The target is a DUF4398 domain-containing protein from Nitrospiraceae.

Target sequence: MSQSVKRAQRNSHTGIYTVLCVWSFLMAGCQEPPIHQLQEARQAVEKAKREGAYTYAPDLYSLAESELTVGEEEFYNQSRKIFWARDYSMATRLMMLAQTDAHQALALAQDEKQKSSM

Starting minibinder: DERDEETKKYIIRRLFEIISMIIENSGDDGDGEEIIERAEQKIEDIDDEDVAKLFKKFLKKIKKMLK

Predicted complex (target, then binder):
């Protein structure tokens, strides 16, 4: 039993470093879900729809709506995975594309509405 | 008019970008076929037949690569 006293002293220092390393990886591995980007993409698509993009910029609006739909599906698919397997990068990219294209559809729709009222 | 043609070119480039992202993401662990199937359903909302035809050709190639 005297062996364990020597090894416990040496193992105590090694064990502390191992635990600290594991805790550090756990803290660094926290990934935030892209809820803010999802909300912004949804709002942009809804605003484009309210401003008439379905009528005045139908192709670009349809693209933006499709990007949002696929991005939402990918977000949900990743959310069903265990936390260390999650990767929201594709969902985030699609949500950003949807927001960008919805803004462009909105701008195009507003321009086409002005031409139609002339 | 120039704006309509520029918009169609933009849409084509974006659709190819999205398909490339889907292929990259589905190669290892995804439901890539399900995502592509949803993209195919959205193709029918595209009014420009030239754009839709090009996109359908691209999806056929991707389906062959995934089998």
């Amino acid at each position: 039993m005297s062996q364990s006293v020597k090894r416990a002293q040496r193992n105590s220092h090694t064990g502390i470093y191992t635990v600290l390393c594991v805790w550090s990886f756990l803290m660094a591995g926290c990934q935030e879900p892209p809820i803010h980007q999802l909300q912004e993409a949804r709002q942009a698509v809804e605003k484009a729809k309210r401003e008439g993009a379905y009528t005045y910029a139908p192709d670009l609006y349809s693209l933006a709506e499709s990007e949002l739909t696929v991005g939402e599906e990918e977000f949900y698919n990743q959310s069903r995975k265990i936390f260390w397997a999650r990767d929201y990068s594709m969902a985030t990219r699609l949500m950003m594309l949807a927001q960008t294209d919805a803004h462009q559809a909105l701008a195009l729709a507003q321009d086409e509405k002005q031409k139609s009222s002339m | 008019d120039e704006r309509d043609e520029e918009t169609k070119k933009y849409i084509i480039r974006r659709l190819f970008e999205i398909i490339s992202m889907i292929i990259e993401n589905s190669g290892d662990d995804g439901d890539g076929e399900e995502i592509i199937e949803r993209a195919e359903q959205k193709i029918e909302d595209i009014d420009d037949e030239d754009v839709a035809k090009l996109f359908k050709k691209f999806l056929k190639k991707i389906k062959k690569m995934l089998k």

All structures and binding outcomes here come from computed predictions of the interface, not from measurements.

## Variant 1: A39F/D48N

Neither the binder's A39, in helix 2, nor its loop residue D48 holds a steady target contact. The pair of replacements is expected to help and becomes the running best. The binder shifts position, and N48 hydrogen-bonds to target E73, while F39 makes no lasting contact in this pose. Removing a negative charge may suit this acidic surface, but neither replacement is isolated.

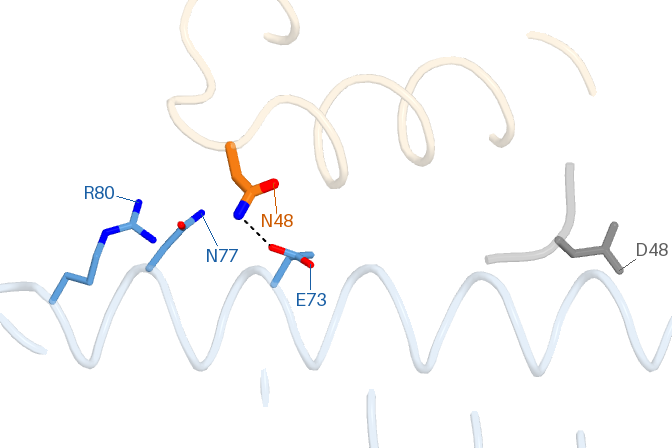
D48N near target E73, N77 and R80, with the old binder superimposed on the new pose (old side chain gray, new orange, target blue). The close-ups each come from a single predicted structure, whose polar contacts are dashed; the text follows the consensus of the predictions, so the two can differ.

## Variant 2: R14N/M21W

In binder helix 1, R14 lies against target L63 and L97 and forms salt bridges with E67 and D101, while M21 touches target R93, L94 and L97. Predicted affinity falls sharply, and no reliable binding geometry emerges. Lost charge pairing, crowding by tryptophan, or both could be responsible.

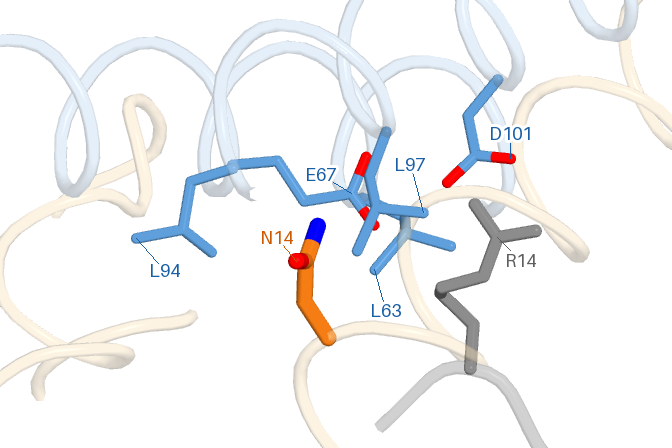
R14N overlaid on the earlier pose, beside target L63, E67, L97 and D101.

## Variant 3: Y10R/D50K

Binder Y10, in helix 1, rests on target L60 and hydrogen-bonds to D101; D50, in helix 3, has no stable partner. This combination is expected to hurt. R10 touches only target Q104, and K50 remains unengaged. Binder R38 gains a salt bridge to target E73, but R14 loses its bridge to E67. Losing tyrosine's ring and hydroxyl is a plausible cause.

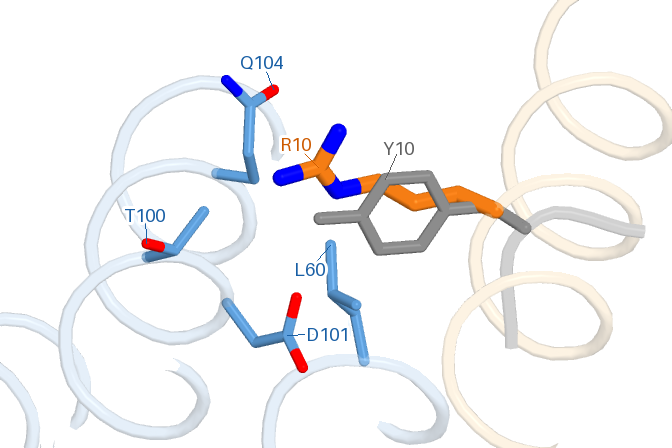
Y10R among target L60, T100, D101 and Q104.

## Variant 4: R14E/M21W

Binder R14, paired with target E67 and D101, reverses its charge, and M21, next to target L94 and L97, again becomes tryptophan. A large fall in predicted affinity follows, with no dependable model of the complex. Glutamate would probably repel arginine's acidic partners, although W21 may also contribute.

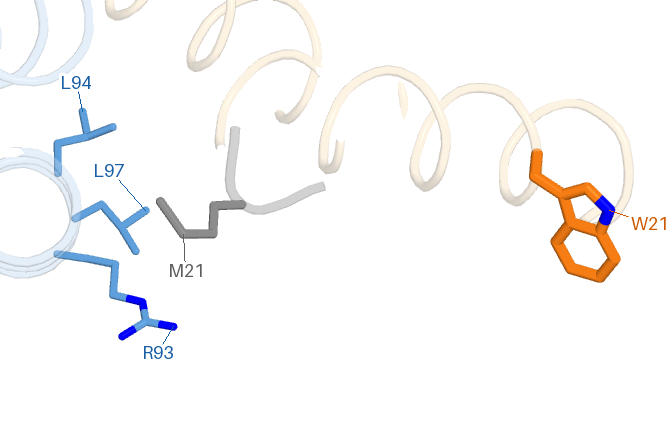
M21W overlaid on the earlier pose, facing target R93, L94 and L97.

## Variant 5: Y10V/R14M

Binder Y10 and R14 both engage target D101 and cover nearby leucines. Making both nonpolar is expected to hurt greatly, and the binder's placement becomes uncertain. Neither new side chain can replace the polar bonds to D101, suggesting that hydrophobic contact alone is insufficient here.

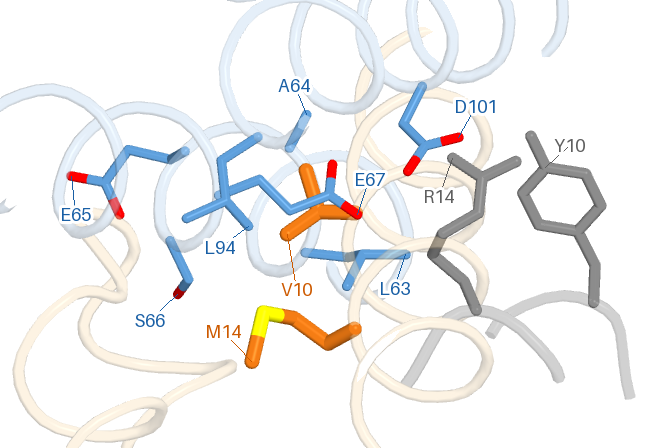
R14M and Y10V overlaid on the earlier pose, near target L63, E67, L94 and D101.

## Variant 6: M21W/I22M

Binder M21 lies against target R93, L94 and L97, while its neighbour I22 only grazes target M90. Predicted affinity falls steeply, again without a trustworthy pose. Because R14 is intact, suspicion grows that tryptophan is too bulky at position 21, though it is never tested alone.

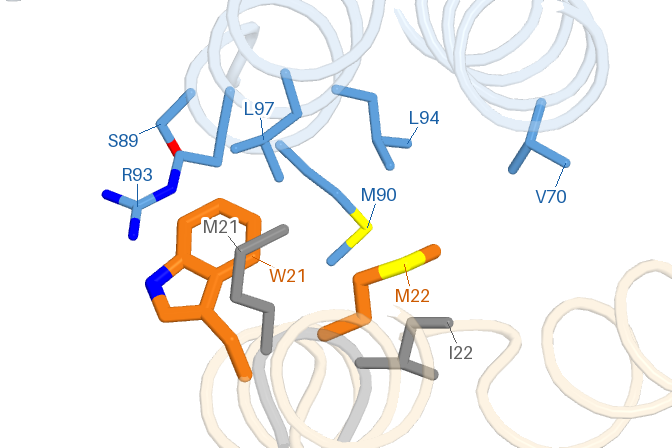
M21W and I22M near target M90, R93, L94 and L97.

## Variant 7: N25W

Binder N25, further along helix 1, touches target M90. With this single replacement, predicted affinity rises substantially, giving a new running best. W25 contacts both M90 and D87 of the target, and its broad ring probably buries more surface than asparagine can. Binder helix 2 also gains contacts, I35 with target E74 and R38 with E73, although E34 now approaches the like-charged E74.

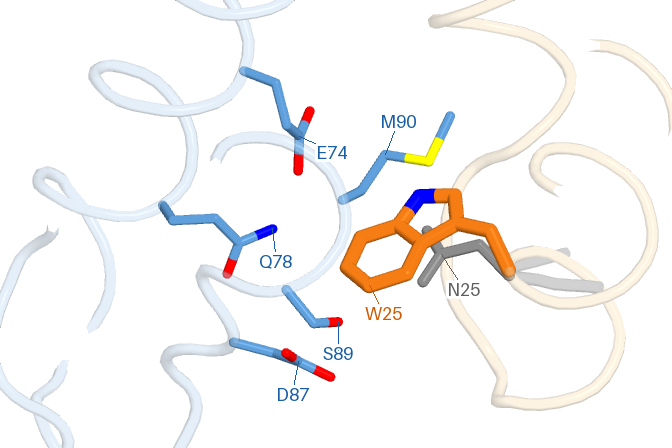
N25W beside target E74, D87 and M90.

## Variant 8: I46F/D47K

In the binder loop after helix 2, I46 brushes target D59 and S62, and D47 lightly touches target P58 and D59. The replacements are expected to help, and both are carried forward. F46 settles against target D59, S62 and L63, while K47 rests on P58 and makes a backbone hydrogen bond to D59. Binder K42 loses contact with target T69. Fuller packing and removal of an acid near D59 could each explain the gain.

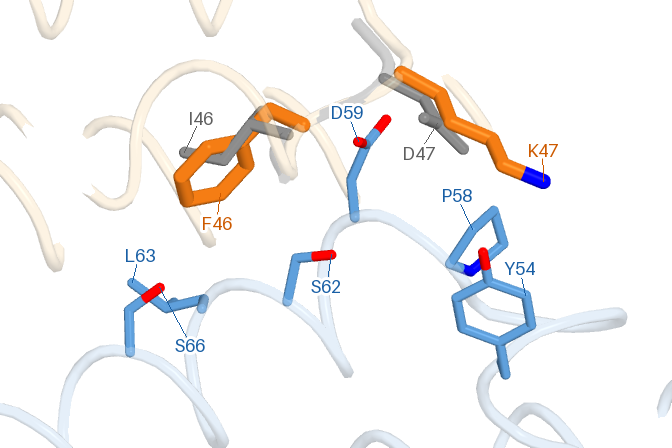
I46F and D47K beside target P58, D59, S62 and L63.

## Variant 9: D31N

Binder D31 sits in the loop before helix 2, without a persistent target contact. Predicted affinity is essentially unchanged, so the running best stays. N31 likewise finds no partner, suggesting that this charge matters little.

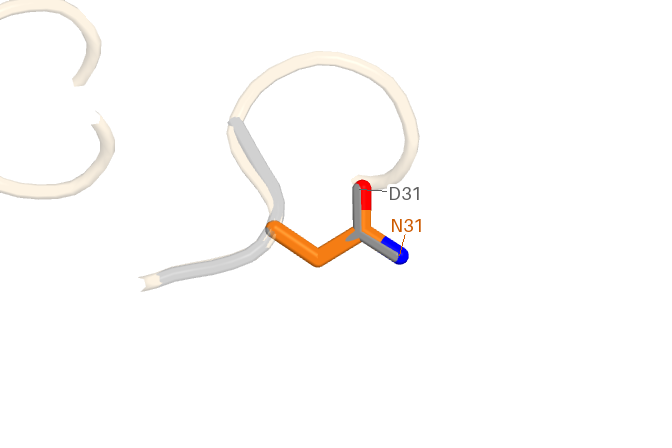
D31N, with no target residue close enough to show.

## Variant 10: F39L/F46H

In the running best, binder F39 now contacts target S66, E67, V70 and L94, and F46 covers target D59, S62 and L63. Replacing both is expected to hurt severely. The binder moves, neither new residue keeps a steady contact, and Y10 loses touch with target Q104. Smaller leucine and more polar histidine probably fill these sites poorly, though their effects cannot be separated.

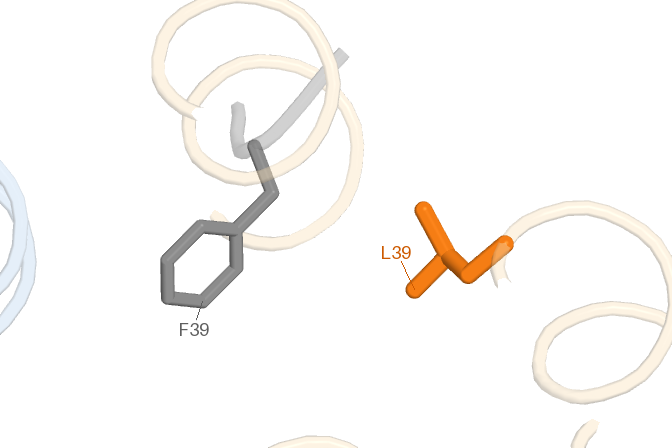
F39L with the old binder superimposed on the new pose and no target residue nearby.

## Variant 11: D31N/Q41K

Neither binder D31 nor Q41, in helix 2, steadily touches the target. The pair leaves predicted affinity about level and is not kept. Both new residues also stay unengaged, so added positive charge seems to offer little without a partner.

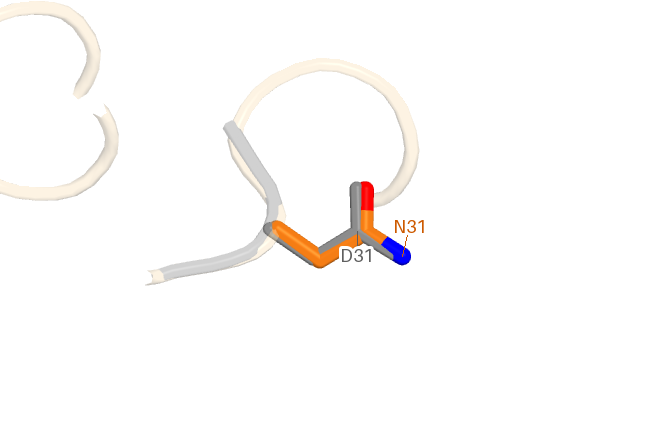
D31N, again with no target residue in drawing range.

## Variant 12: Y10M/R14N

Binder Y10 contacts target L60 and Q104, R14 contacts target L63 and L97, and both bond to D101. Predicted affinity falls. M10 retains only Q104, while N14 hydrogen-bonds to D101 and Q104 but leaves both leucines. Despite new contacts elsewhere, such as binder L15 with target L63, the lost packing and salt bridge appear to go uncompensated.

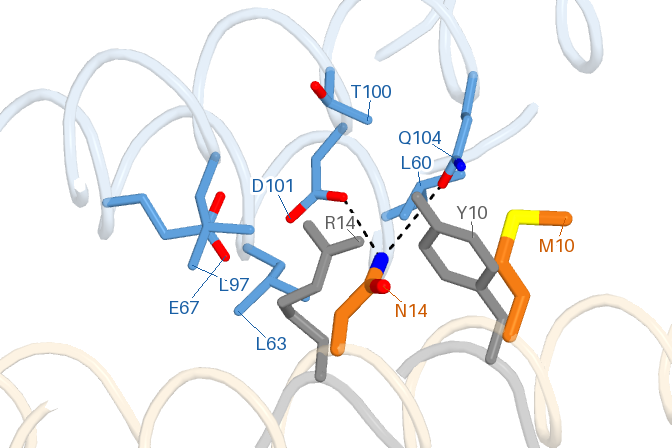
R14N and Y10M among target L60, L63, L97, D101 and Q104.

## Variant 13: R3P/R14Q

Near the start of binder helix 1, R3 touches target L108 and forms salt bridges with D111 and E112, close to the like-charged K115; R14 pairs with target D101. The change is expected to hurt considerably and yields no credible pose. Both arginines' salt bridges are forfeited, and proline may also disturb the helix.

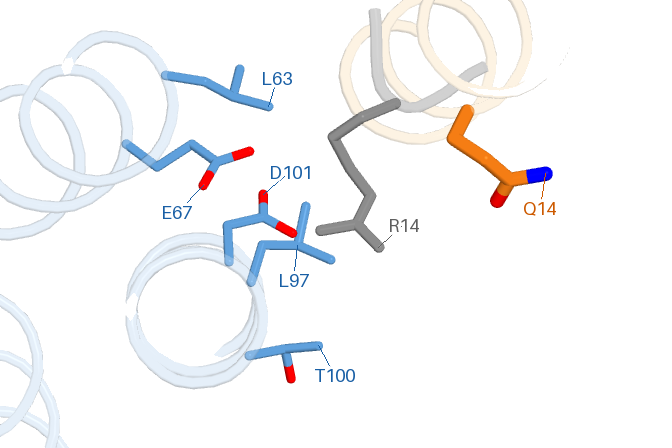
R14Q overlaid on the earlier pose, near target L63, E67, L97 and D101.

## Variant 14: F39W/F46K

Binder F39 occupies the target patch around V70 and L94, and F46 the patch around L63. Here predicted affinity falls far below that of the running best. The pose shifts, both new residues lack stable contacts, and binder E24 loses its salt bridge to target R93. Tryptophan may be too large, or lysine a poor substitute for a flat ring.

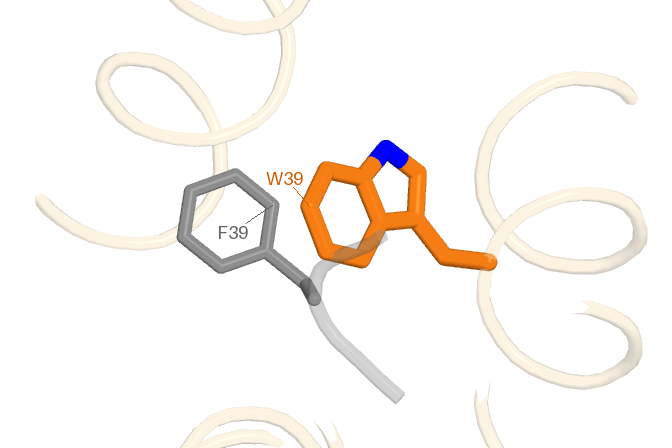
F39W with the old binder superimposed on the new pose and no target residue in range.

## Variant 15: K42Q/V51L

Binder K42, in helix 2, touches target S66 and forms a salt bridge with E65; V51, in helix 3, has no regular contact. The pair is expected to make little difference and is not adopted. Q42 contacts target S66 and T69, and L51 reaches target D59, which binder F46 no longer touches. The new contacts may simply offset the lost ones.

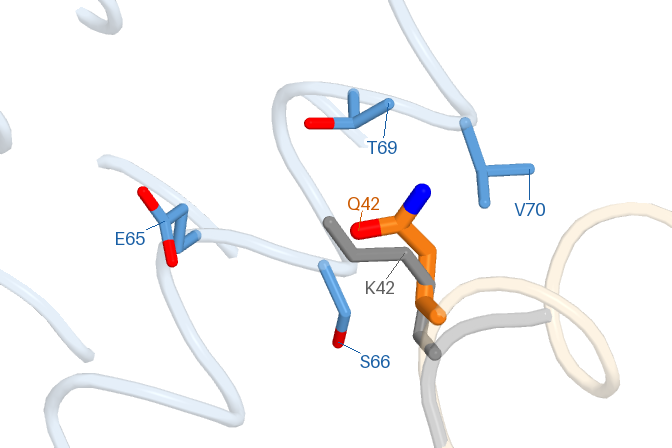
K42Q beside target E65, S66, T69 and V70.

## Variant 16: R38T/F46Y

Binder R38, in helix 2, lies against target V70 and forms salt bridges with E73 and E74, while F46 contacts target D59, S62 and L63. These replacements are expected to hurt. T38 keeps V70 and hydrogen-bonds to E73; Y46 hydrogen-bonds to target S66 but leaves D59. Trading salt bridges for neutral bonds may explain the decline, though tyrosine could share responsibility.

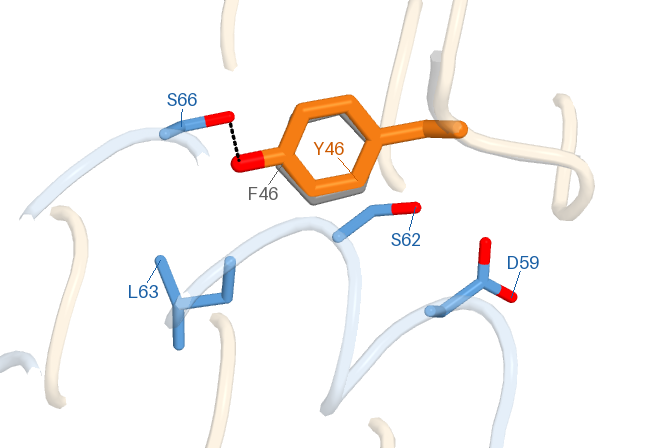
F46Y beside target D59, S62, L63 and S66.

## What the predictions favor

The overall best is variant 8, carrying N25W/A39F/I46F/D47K/D48N. It has a confidently modelled interface and much higher predicted affinity than the start.

Final sequence: DERDEETKKYIIRRLFEIISMIIEWSGDDGDGEEIIERFEQKIEDFKNEDVAKLFKKFLKKIKKMLK

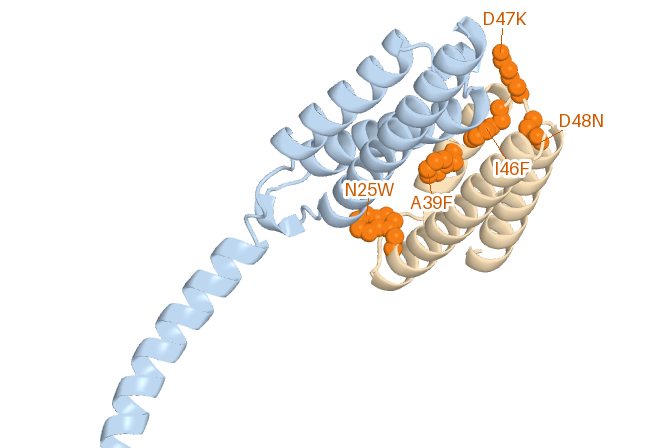
The final complex, with the target pale blue, the binder pale orange and the changed side chains as orange spheres.

The predictions favor a binder that covers the target's exposed hydrophobic residues and pairs with the acids around them. On binder helix 1, that means tyrosine at 10 and arginine at 14, which both reach target leucines and bond to D101, flexible methionine at 21 against L94 and L97, and tryptophan at 25 over M90. N25W is the only gain traced to a single replacement.

Further along the binder, phenylalanines are favored at 39, near target V70 and L94, and at 46, near L63. Arginines at 3 and 38 meet the target's acidic pairs D111/E112 and E73/E74, and the non-acidic K47 and N48 offer backbone hydrogen bonds to D59. Binder positions 31 and 41 appear tolerant.

The changes to avoid are replacing Y10 or R14, putting tryptophan at 21, exchanging the two phenylalanines for other residues, and removing the arginine at 3 or 38. Each of these cautions rests on paired replacements, so the individual costs remain inferred.